# Shaping a minibinder against a CarD-like protein

The site on this CarD-like protein from Butyrivibrio poses a mixed chemical problem. An exposed strand edge offers backbone hydrogen bonds, hydrophobic side chains lie beside it, and the surrounding loops carry both positive and negative charges. A binder has to cover the greasy surface while satisfying the polar groups it shields from water. All structures here are computer models, and every effect on binding is a prediction from evaluating them, not a measurement.

Target sequence: MFQINDLVVYGKNGVCSVKGIGTLSLINNDRIYYTLVPVYNKEEIIYAPVENGRIVMREVISREDAKELIDIFPDLEETVVADERDRENCYKQTLLGCNCEKLASMIKTIYNRKCKRISEGKKVTVVDEKYFRQAEEQLFGELAFALDVDKTKISEMISERF

Starting minibinder, 67 residues: QSIEELERELEELMRMISEIIEEEKEEQRDFLNDDDEDDDYFEYRISKDLIAQLQSLEERLRRARSQ

Computed backbone of the complex, before any changes:
């Protein structure tokens, strides 16, 4: 259970600060909620149920693990999608799982698919563009926070490892 | 500002917030591909501006009623 002032990763919302714990008069039920404020979108308040088995809530990646993930980024195995009809759902599940290494593999996979399609004179698919943007925002946001750098620096650091 | 006017403004704001909450529930159901009737899993994303407006109206109403 997290405490007030803890920093957590909460699903697709990324890194959030816990600002409160308690019932909400606004939602007229007896459930206990975290009051979360996303560190990169401080204009929003998120009320997340404390008892929630569907949305991942976890600690932010450590500085050391963030550095290691960036270092090994070029060596990550690509995401395997056995049936193309499942591709979008596979991307959705990776986003929901909030696993940094799997997100990194997904980003690498979509980037390589984009490069291949462009080399063949084709356009990048709508699904790949949508999920690439979301995966980058989610992963690079967390890595930037853990390393205390600007989000644009993460892309540069990864590119340097190739 | 009369108590009745403040109460009306509060009702209107609460209705707006309820509509936002219902839209977010529907979006989460669609994204999760979840037809479960249980709403216990849903998060609620609400702008700080709306929360600040609600708090302001509640405070103003509390003051008006105490006079």
């Amino acid at each position: 259970m997290f405490q007030i002032n803890d920093l957590v990763v909460y699903g697709k919302n990324g890194v959030c600060s816990v600002k409160g714990i308690g019932t909400l008069s606004l939602i007229n039920n007896d459930r206990i909620y975290y009051t979360l404020v996303p560190v990169y979108n401080k204009e929003e308040i998120i009320y997340a149920p404390v008892e929630n088995g569907r949305i991942v809530m976890r600690e932010v990646i450590s500085r050391e693990d963030a550095k290691e993930l960036i270092d090994i980024f070029p060596d990550l195995e690509e995401t395997v999608v056995a049936d193309e009809r499942d591709r979008e759902n596979c991307y959705k599940q990776t986003l929901l799982g909030c696993n940094c290494e799997k997100l990194a593999s997904m980003i690498k996979t979509i980037y390589n698919r984009k490069c291949k399609r462009i080399s063949e004179g084709k356009k990048v698919t709508v699904v790949d563009e949508k999920y690439f943007r979301q995966a980058e925002e989610q992963l690079f946001g967390e890595l930037a926070f853990a390393l205390d750098v600007d989000k644009t620096k993460i892309s540069e650091m990864i590119s340097e490892r190739f | 500002q009369s108590i009745e006017e403040l109460e009306r403004e509060l009702e209107e704001l609460m209705r707006m917030i309820s509509e936002i909450i219902e839209e977010e529930k529907e979006e989460q159901r669609d994204f999760l591909n979840d037809d479960d009737e249980d709403d216990d899993y849903f998060e609620y994303r609400i702008s700080k501006d709306l929360i600040a407006q609600l708090q302001s109206l509640e405070e103003r109403l509390r003051r008006a009623r105490s006079q």

The binder has two helices joined by an acidic loop and a short strand. That strand pairs through its backbone with target I45 and Y47, while the loop forms salt bridges with target R31 and R54. The first helix reaches target L26, K12, K92 and L96, and the second begins against target K42, E43 and I45.

Each variant is compared with the baseline, the best design so far. Swaps always refer to binder residues.

## 1. F42L/I51Y

Predicted affinity is essentially unchanged. Binder loop residue 42 only grazes target Y33, Y47 and P49, whether phenylalanine or leucine. In the second helix, tyrosine 51 keeps the isoleucine's packing on target I45 and Y47 and adds T35. Salt bridges from binder D36 and D40 disappear, possibly offsetting the extra packing.

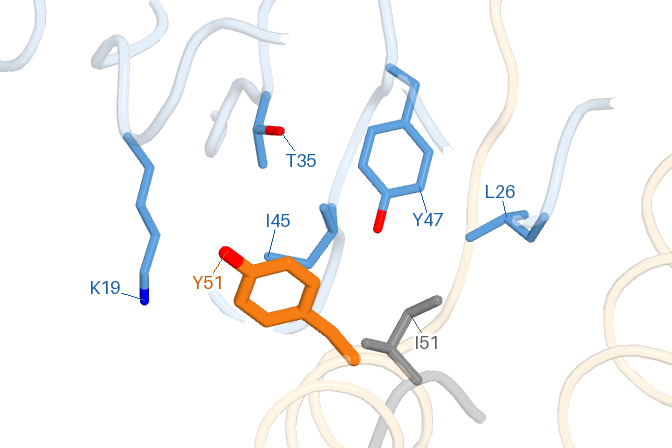
I51Y near target T35, I45 and Y47, with the old side chain gray, the new one orange and target residues blue. Throughout, dashed lines are the polar contacts of just the one model drawn; the text counts only contacts that most of the models share.

## 2. L54Y

This swap brings no appreciable predicted change. In the binder's second helix, L54 hardly reaches target L26, whereas tyrosine packs against it. Binder M14 loses its own contact with L26, so one partner may simply replace another.

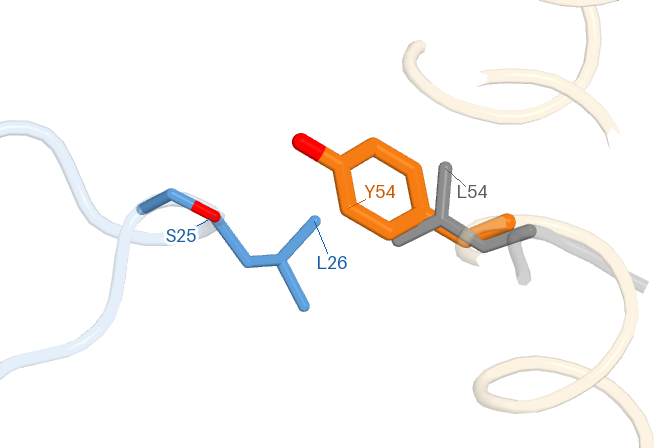
L54Y beside target S25 and L26.

## 3. I51V

Predicted affinity holds level. Valine, one carbon shorter, still packs on target I45 but no longer on Y47, and binder D40 loses its salt bridge to target R31. A smaller hydrophobic side chain appears sufficient here.

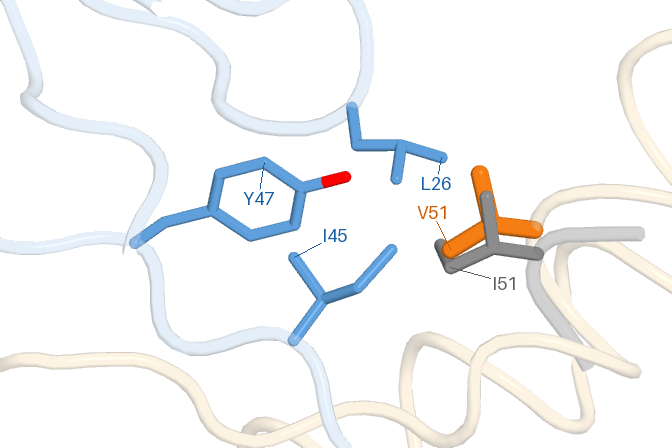
I51V with target L26, I45 and Y47.

## 4. I46F

The result is a large predicted gain. On the binder's strand, I46 makes a backbone hydrogen bond with target I45 and packs on Y47. Phenylalanine keeps both and also reaches target L26. Its broad ring probably buries more hydrophobic surface, linking the paired strand to the neighboring target loop. I46F enters the baseline.

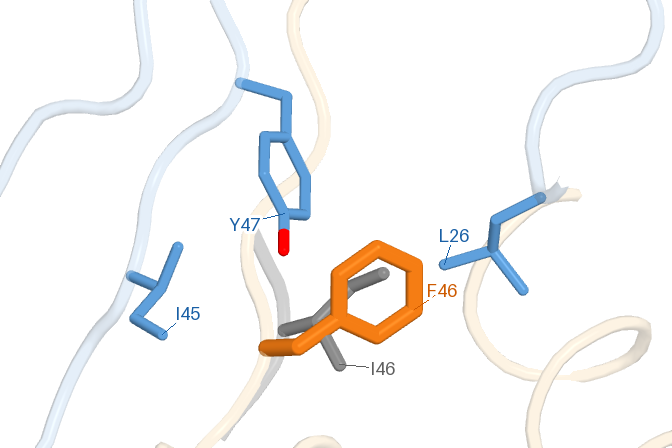
I46F among target L26, I45 and Y47.

## 5. F42W/F46Y

Predicted affinity is far lower. The variant has no reliable bound arrangement, so its contacts cannot be read. Tyrosine would bring a hydroxyl into the hydrophobic surroundings of target L26 and Y47, and tryptophan adds bulk to a binder loop position that had little contact. Either could be responsible.

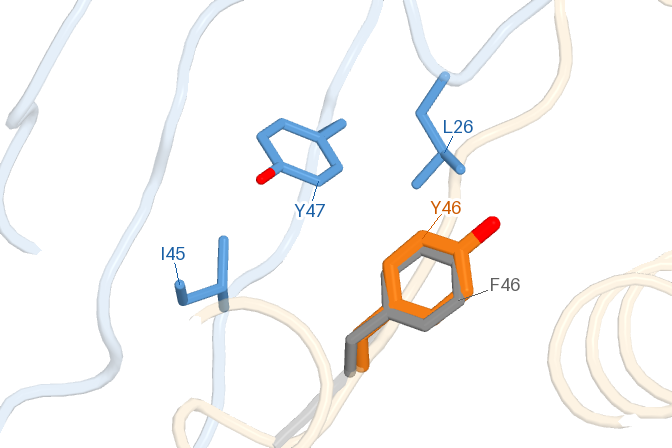
F46Y with target L26, I45 and Y47.

## 6. L32I/K48P

Together these give a large predicted loss. In the binder's first helix, L32 packs on target L96, but isoleucine finds no stable partner. At the start of the second helix, proline still touches target E43 and I45 but gives up the lysine's contacts with V37 and K42. Proline also has no amide hydrogen, and the backbone hydrogen bond with target E43 vanishes. Both swaps are plausible causes.

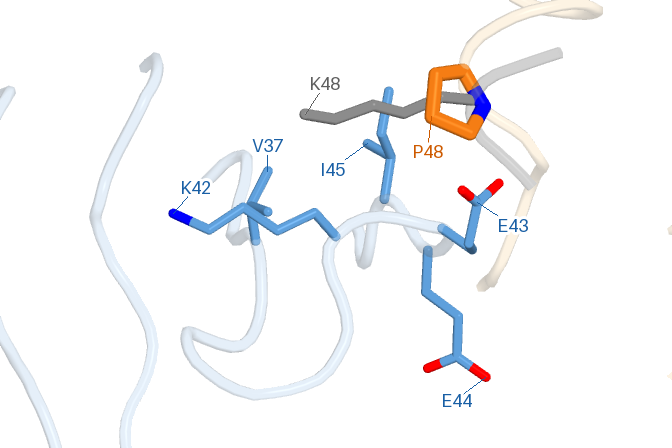
K48P beside target V37 and K42 through I45.

## 7. I17P/I21V

Predicted affinity drops sharply, and no dependable pose emerges. In the baseline, these isoleucines of the binder's first helix pack on target L26 and I27, respectively. Proline may disrupt the helix, and valine shortens its reach, but their effects cannot be separated.

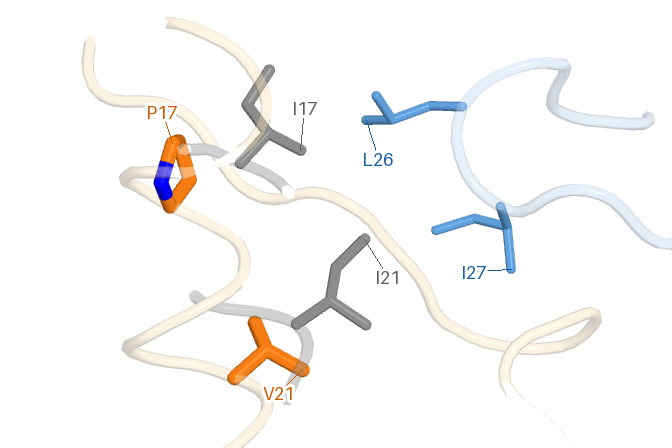
I17P and I21V near target L26 and I27, with the variant laid onto the earlier design's pose.

## 8. R45W/I51S

This pair produces a large predicted loss. In the baseline, binder strand residue R45 hydrogen-bonds to target N13, packs on E44 and I46, and forms a salt bridge with E44. Tryptophan cannot supply that charge, while serine removes hydrophobic bulk facing target I45. The variant's placement is too uncertain to show which matters more.

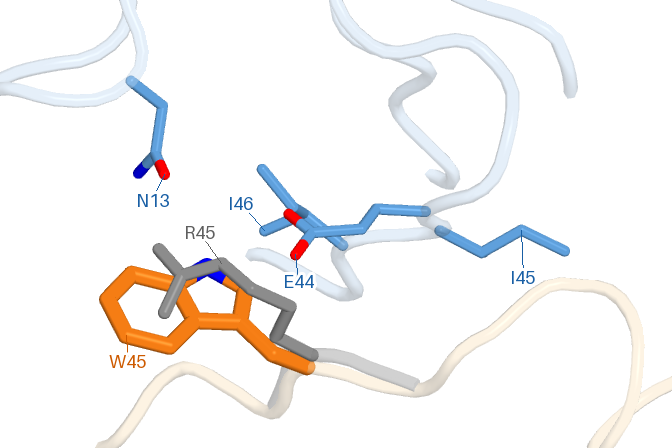
R45W near target N13, E44, I45 and I46.

## 9. Y44M/K48S

Predicted affinity stays about the same. Methionine preserves binder strand position 44's packing on target I27 and Y33 and its backbone bond with Y47, and adds packing on Y47. Serine 48 loses target V37 and K42 but keeps the backbone bond with target E43 and gains another hydrogen bond to that backbone. Main-chain pairing may matter more here than the original side chains.

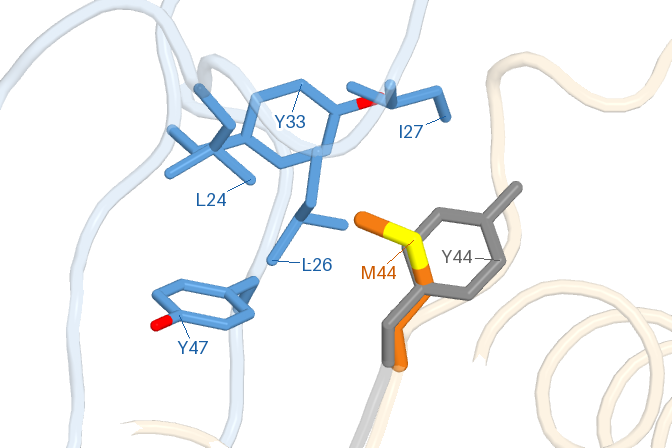
Y44M among target L24, L26, I27, Y33 and Y47.

## 10. Q28E

Predicted affinity is lower. In the binder's first helix, Q28 has no consistent target contact, and glutamate merely brushes target K12 and I55 without forming a salt bridge. Binder E43 also loses its hydrogen bond to target N13. An unpaired charge near the interface may be costly, though the contacts do not settle the cause.

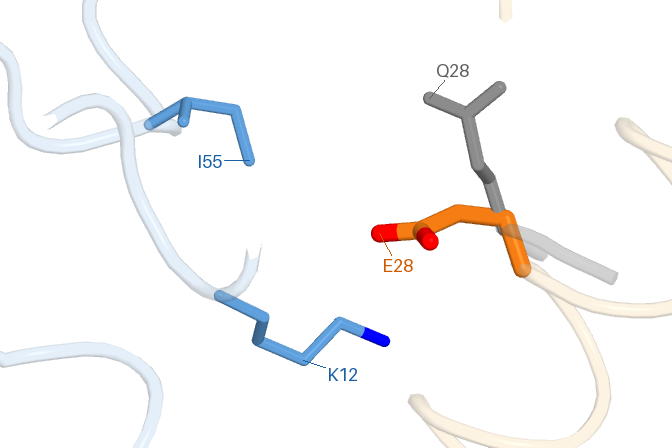
Q28E near target K12 and I55.

## 11. E43T/L54Y

The combination yields a predicted gain. Threonine in the binder's loop keeps the hydrogen bond and packing with target Y10, gives up N13, and removes a negative charge. Tyrosine 54 packs on target L26, which binder M14 again leaves, and now hydrogen-bonds to target S25. Binder L32 also gains packing on target R54.

L54Y alone was neutral, but on an earlier baseline, so the gain cannot be assigned to either swap. Both are carried forward.

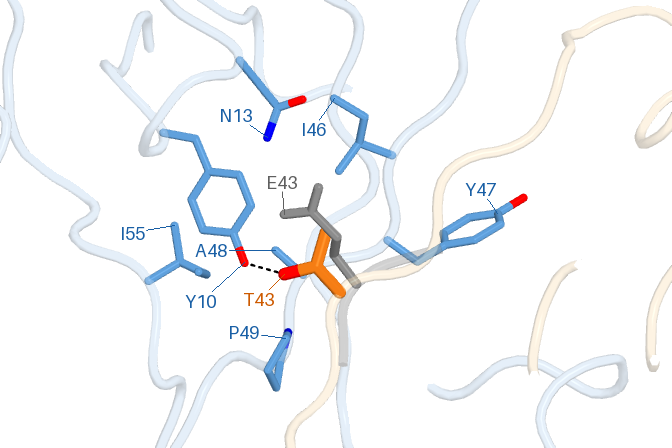
E43T with target Y10, N13 and neighboring residues.

## 12. K48A

There is little predicted difference. Alanine gives up the lysine's contacts with target V37 and K42, yet retains the backbone bond with target E43 and packing on E43 and I45. As the serine variant suggested, the long charged side chain seems dispensable. The baseline keeps K48.

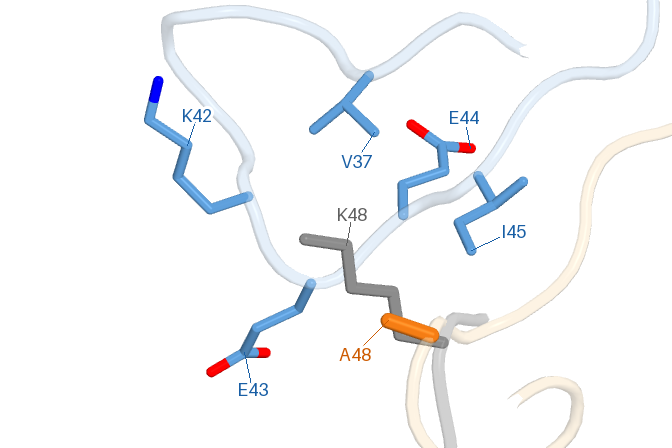
K48A beside target V37 and K42 through I45.

## 13. K48F/I51Q

Predicted affinity is much lower. Phenylalanine 48 keeps the same target partners as alanine, and glutamine 51 still packs on target I45, so the contacts alone do not explain the loss. A rigid ring may fit poorly at the start of the helix, or a polar amide may be costly against I45.

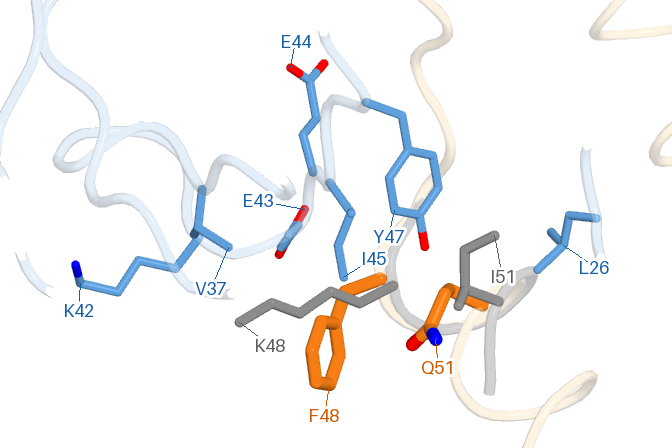
K48F and I51Q near target K42, E43, I45 and Y47.

## 14. Y41R

The swap is roughly neutral for predicted affinity. Binder loop residue Y41 hydrogen-bonds to target R31 and N52 and packs on both, as well as on E51. Arginine still packs on R31 and N52 and bonds to the N52 backbone, but brings positive charge close to target R31 and R54. Solvent exposure may soften that repulsion.

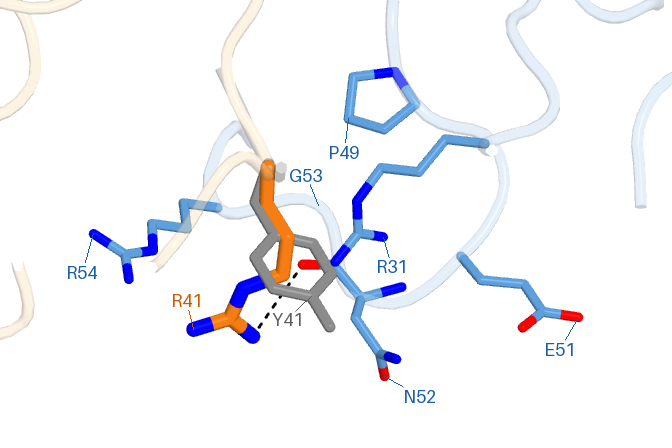
Y41R near target R31, E51, N52 and R54.

## 15. D36E/F42Y

Neither a gain nor a loss is predicted. In the binder's loop, lengthening D36 to glutamate trades a salt bridge with target R54 for packing on it. Tyrosine 42, like phenylalanine, only skims target Y33, Y47 and P49. This particular salt bridge appears replaceable.

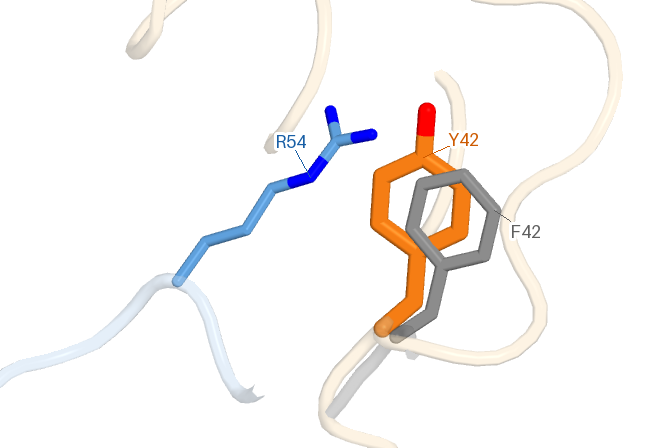
F42Y shown with target R54.

## 16. F46L/I51R

A large predicted loss follows. Leucine 46 retains the backbone bond with target I45 and packing on L26 and Y47, and arginine 51 still touches I45. Unchanged partners need not mean an equally good fit: leucine offers less surface than a ring, and arginine places charge against a hydrophobic residue. Either may contribute.

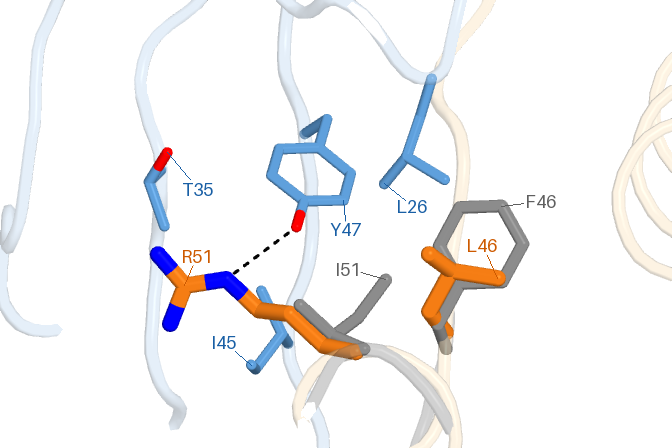
F46L and I51R with target L26, T35, I45 and Y47.

## 17. F46L/Y54R

Predicted affinity again falls steeply. Here leucine 46 keeps its backbone bond but loses packing on target L26 and Y47. Arginine 54 preserves the tyrosine's contacts with target S25 and L26, and binder M14 and I17 gain contact with L26. Two losses sharing F46L point toward the missing ring, although neither isolates that swap.

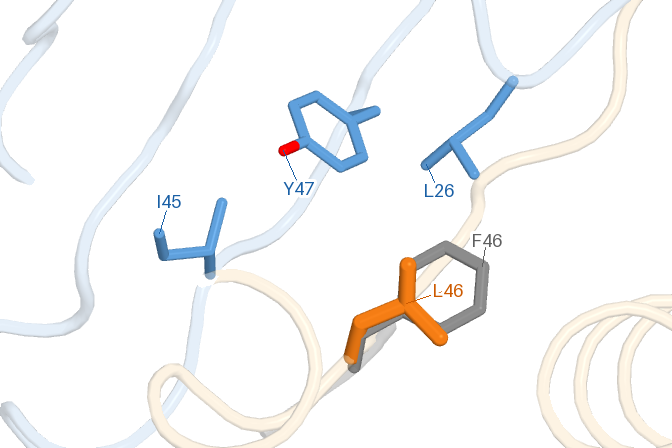
F46L among target L26, I45 and Y47.

## 18. F31W/K48A

Predicted affinity is higher. In the binder's first helix, F31 packs on target K92 and L96. The larger tryptophan keeps these and extends to target K12, L95 and Y131, covering a patch of leucine, aromatic and lysine carbon. Alanine 48 behaves as before. Because K48A alone was neutral on this same baseline, F31W probably supplies the gain. Both swaps join the baseline.

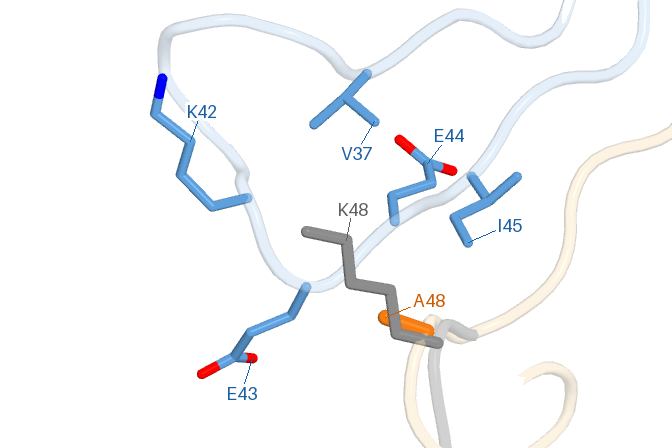
K48A with target V37 and K42 through I45.

## 19. D39L/F46H

The predicted loss is large. Binder loop residue D39 packs on target R54 and forms a salt bridge with it, whereas leucine makes no lasting contact. Histidine 46, smaller and more polar than phenylalanine, keeps target I45 and Y47 but loses L26. New salt bridges from binder E27 to target K12 and binder D36 to target R54 evidently do not compensate. The two swaps cannot be disentangled.

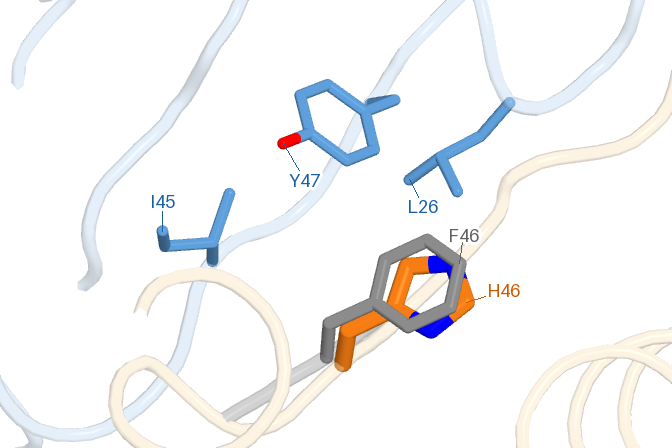
F46H with target L26, I45 and Y47.

## What this target wants from a binder

The best design is variant 18, carrying F31W/E43T/I46F/K48A/L54Y. Its interface is modelled with confidence, and its predicted affinity is far higher than the starting design's.

Final sequence: QSIEELERELEELMRMISEIIEEEKEEQRDWLNDDDEDDDYFTYRFSADLIAQYQSLEERLRRARSQ

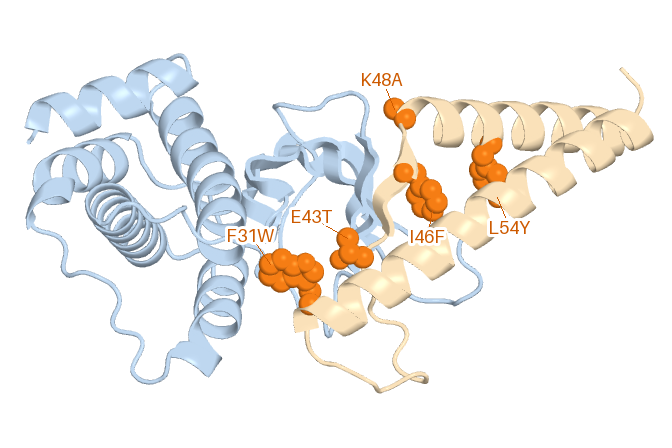
The final complex, with the target pale blue, the binder pale orange and side chains that differ from the start as orange spheres.

The predictions favor backbone pairing from binder positions 44, 46 and 48 to target Y47, I45 and E43, reinforced by well-placed aromatic side chains. The clearest preference is phenylalanine at 46, spanning target L26 and Y47. Tryptophan at 31 is favored against the helical patch of target K92, L95, L96 and Y131. Threonine 43 and tyrosine 54 are favored as a pair, combining packing with hydrogen bonds to target Y10 and S25.

Binder position 48 accepts lysine, serine or alanine, and 44 accepts tyrosine or methionine. Position 51 seems to need a hydrophobic or aromatic side chain against target I45. Binder I21 and L32 add hydrophobic support, and D34 and D39 pair with target R54, while 36, 41 and 42 tolerate some change.

The predictions disfavor glutamate at binder position 28. They also caution against replacing F46, putting serine, glutamine or arginine at 51, introducing proline into the helices, placing phenylalanine at 48, and removing the charge at 39 or 45, although each of these warnings rests on paired swaps.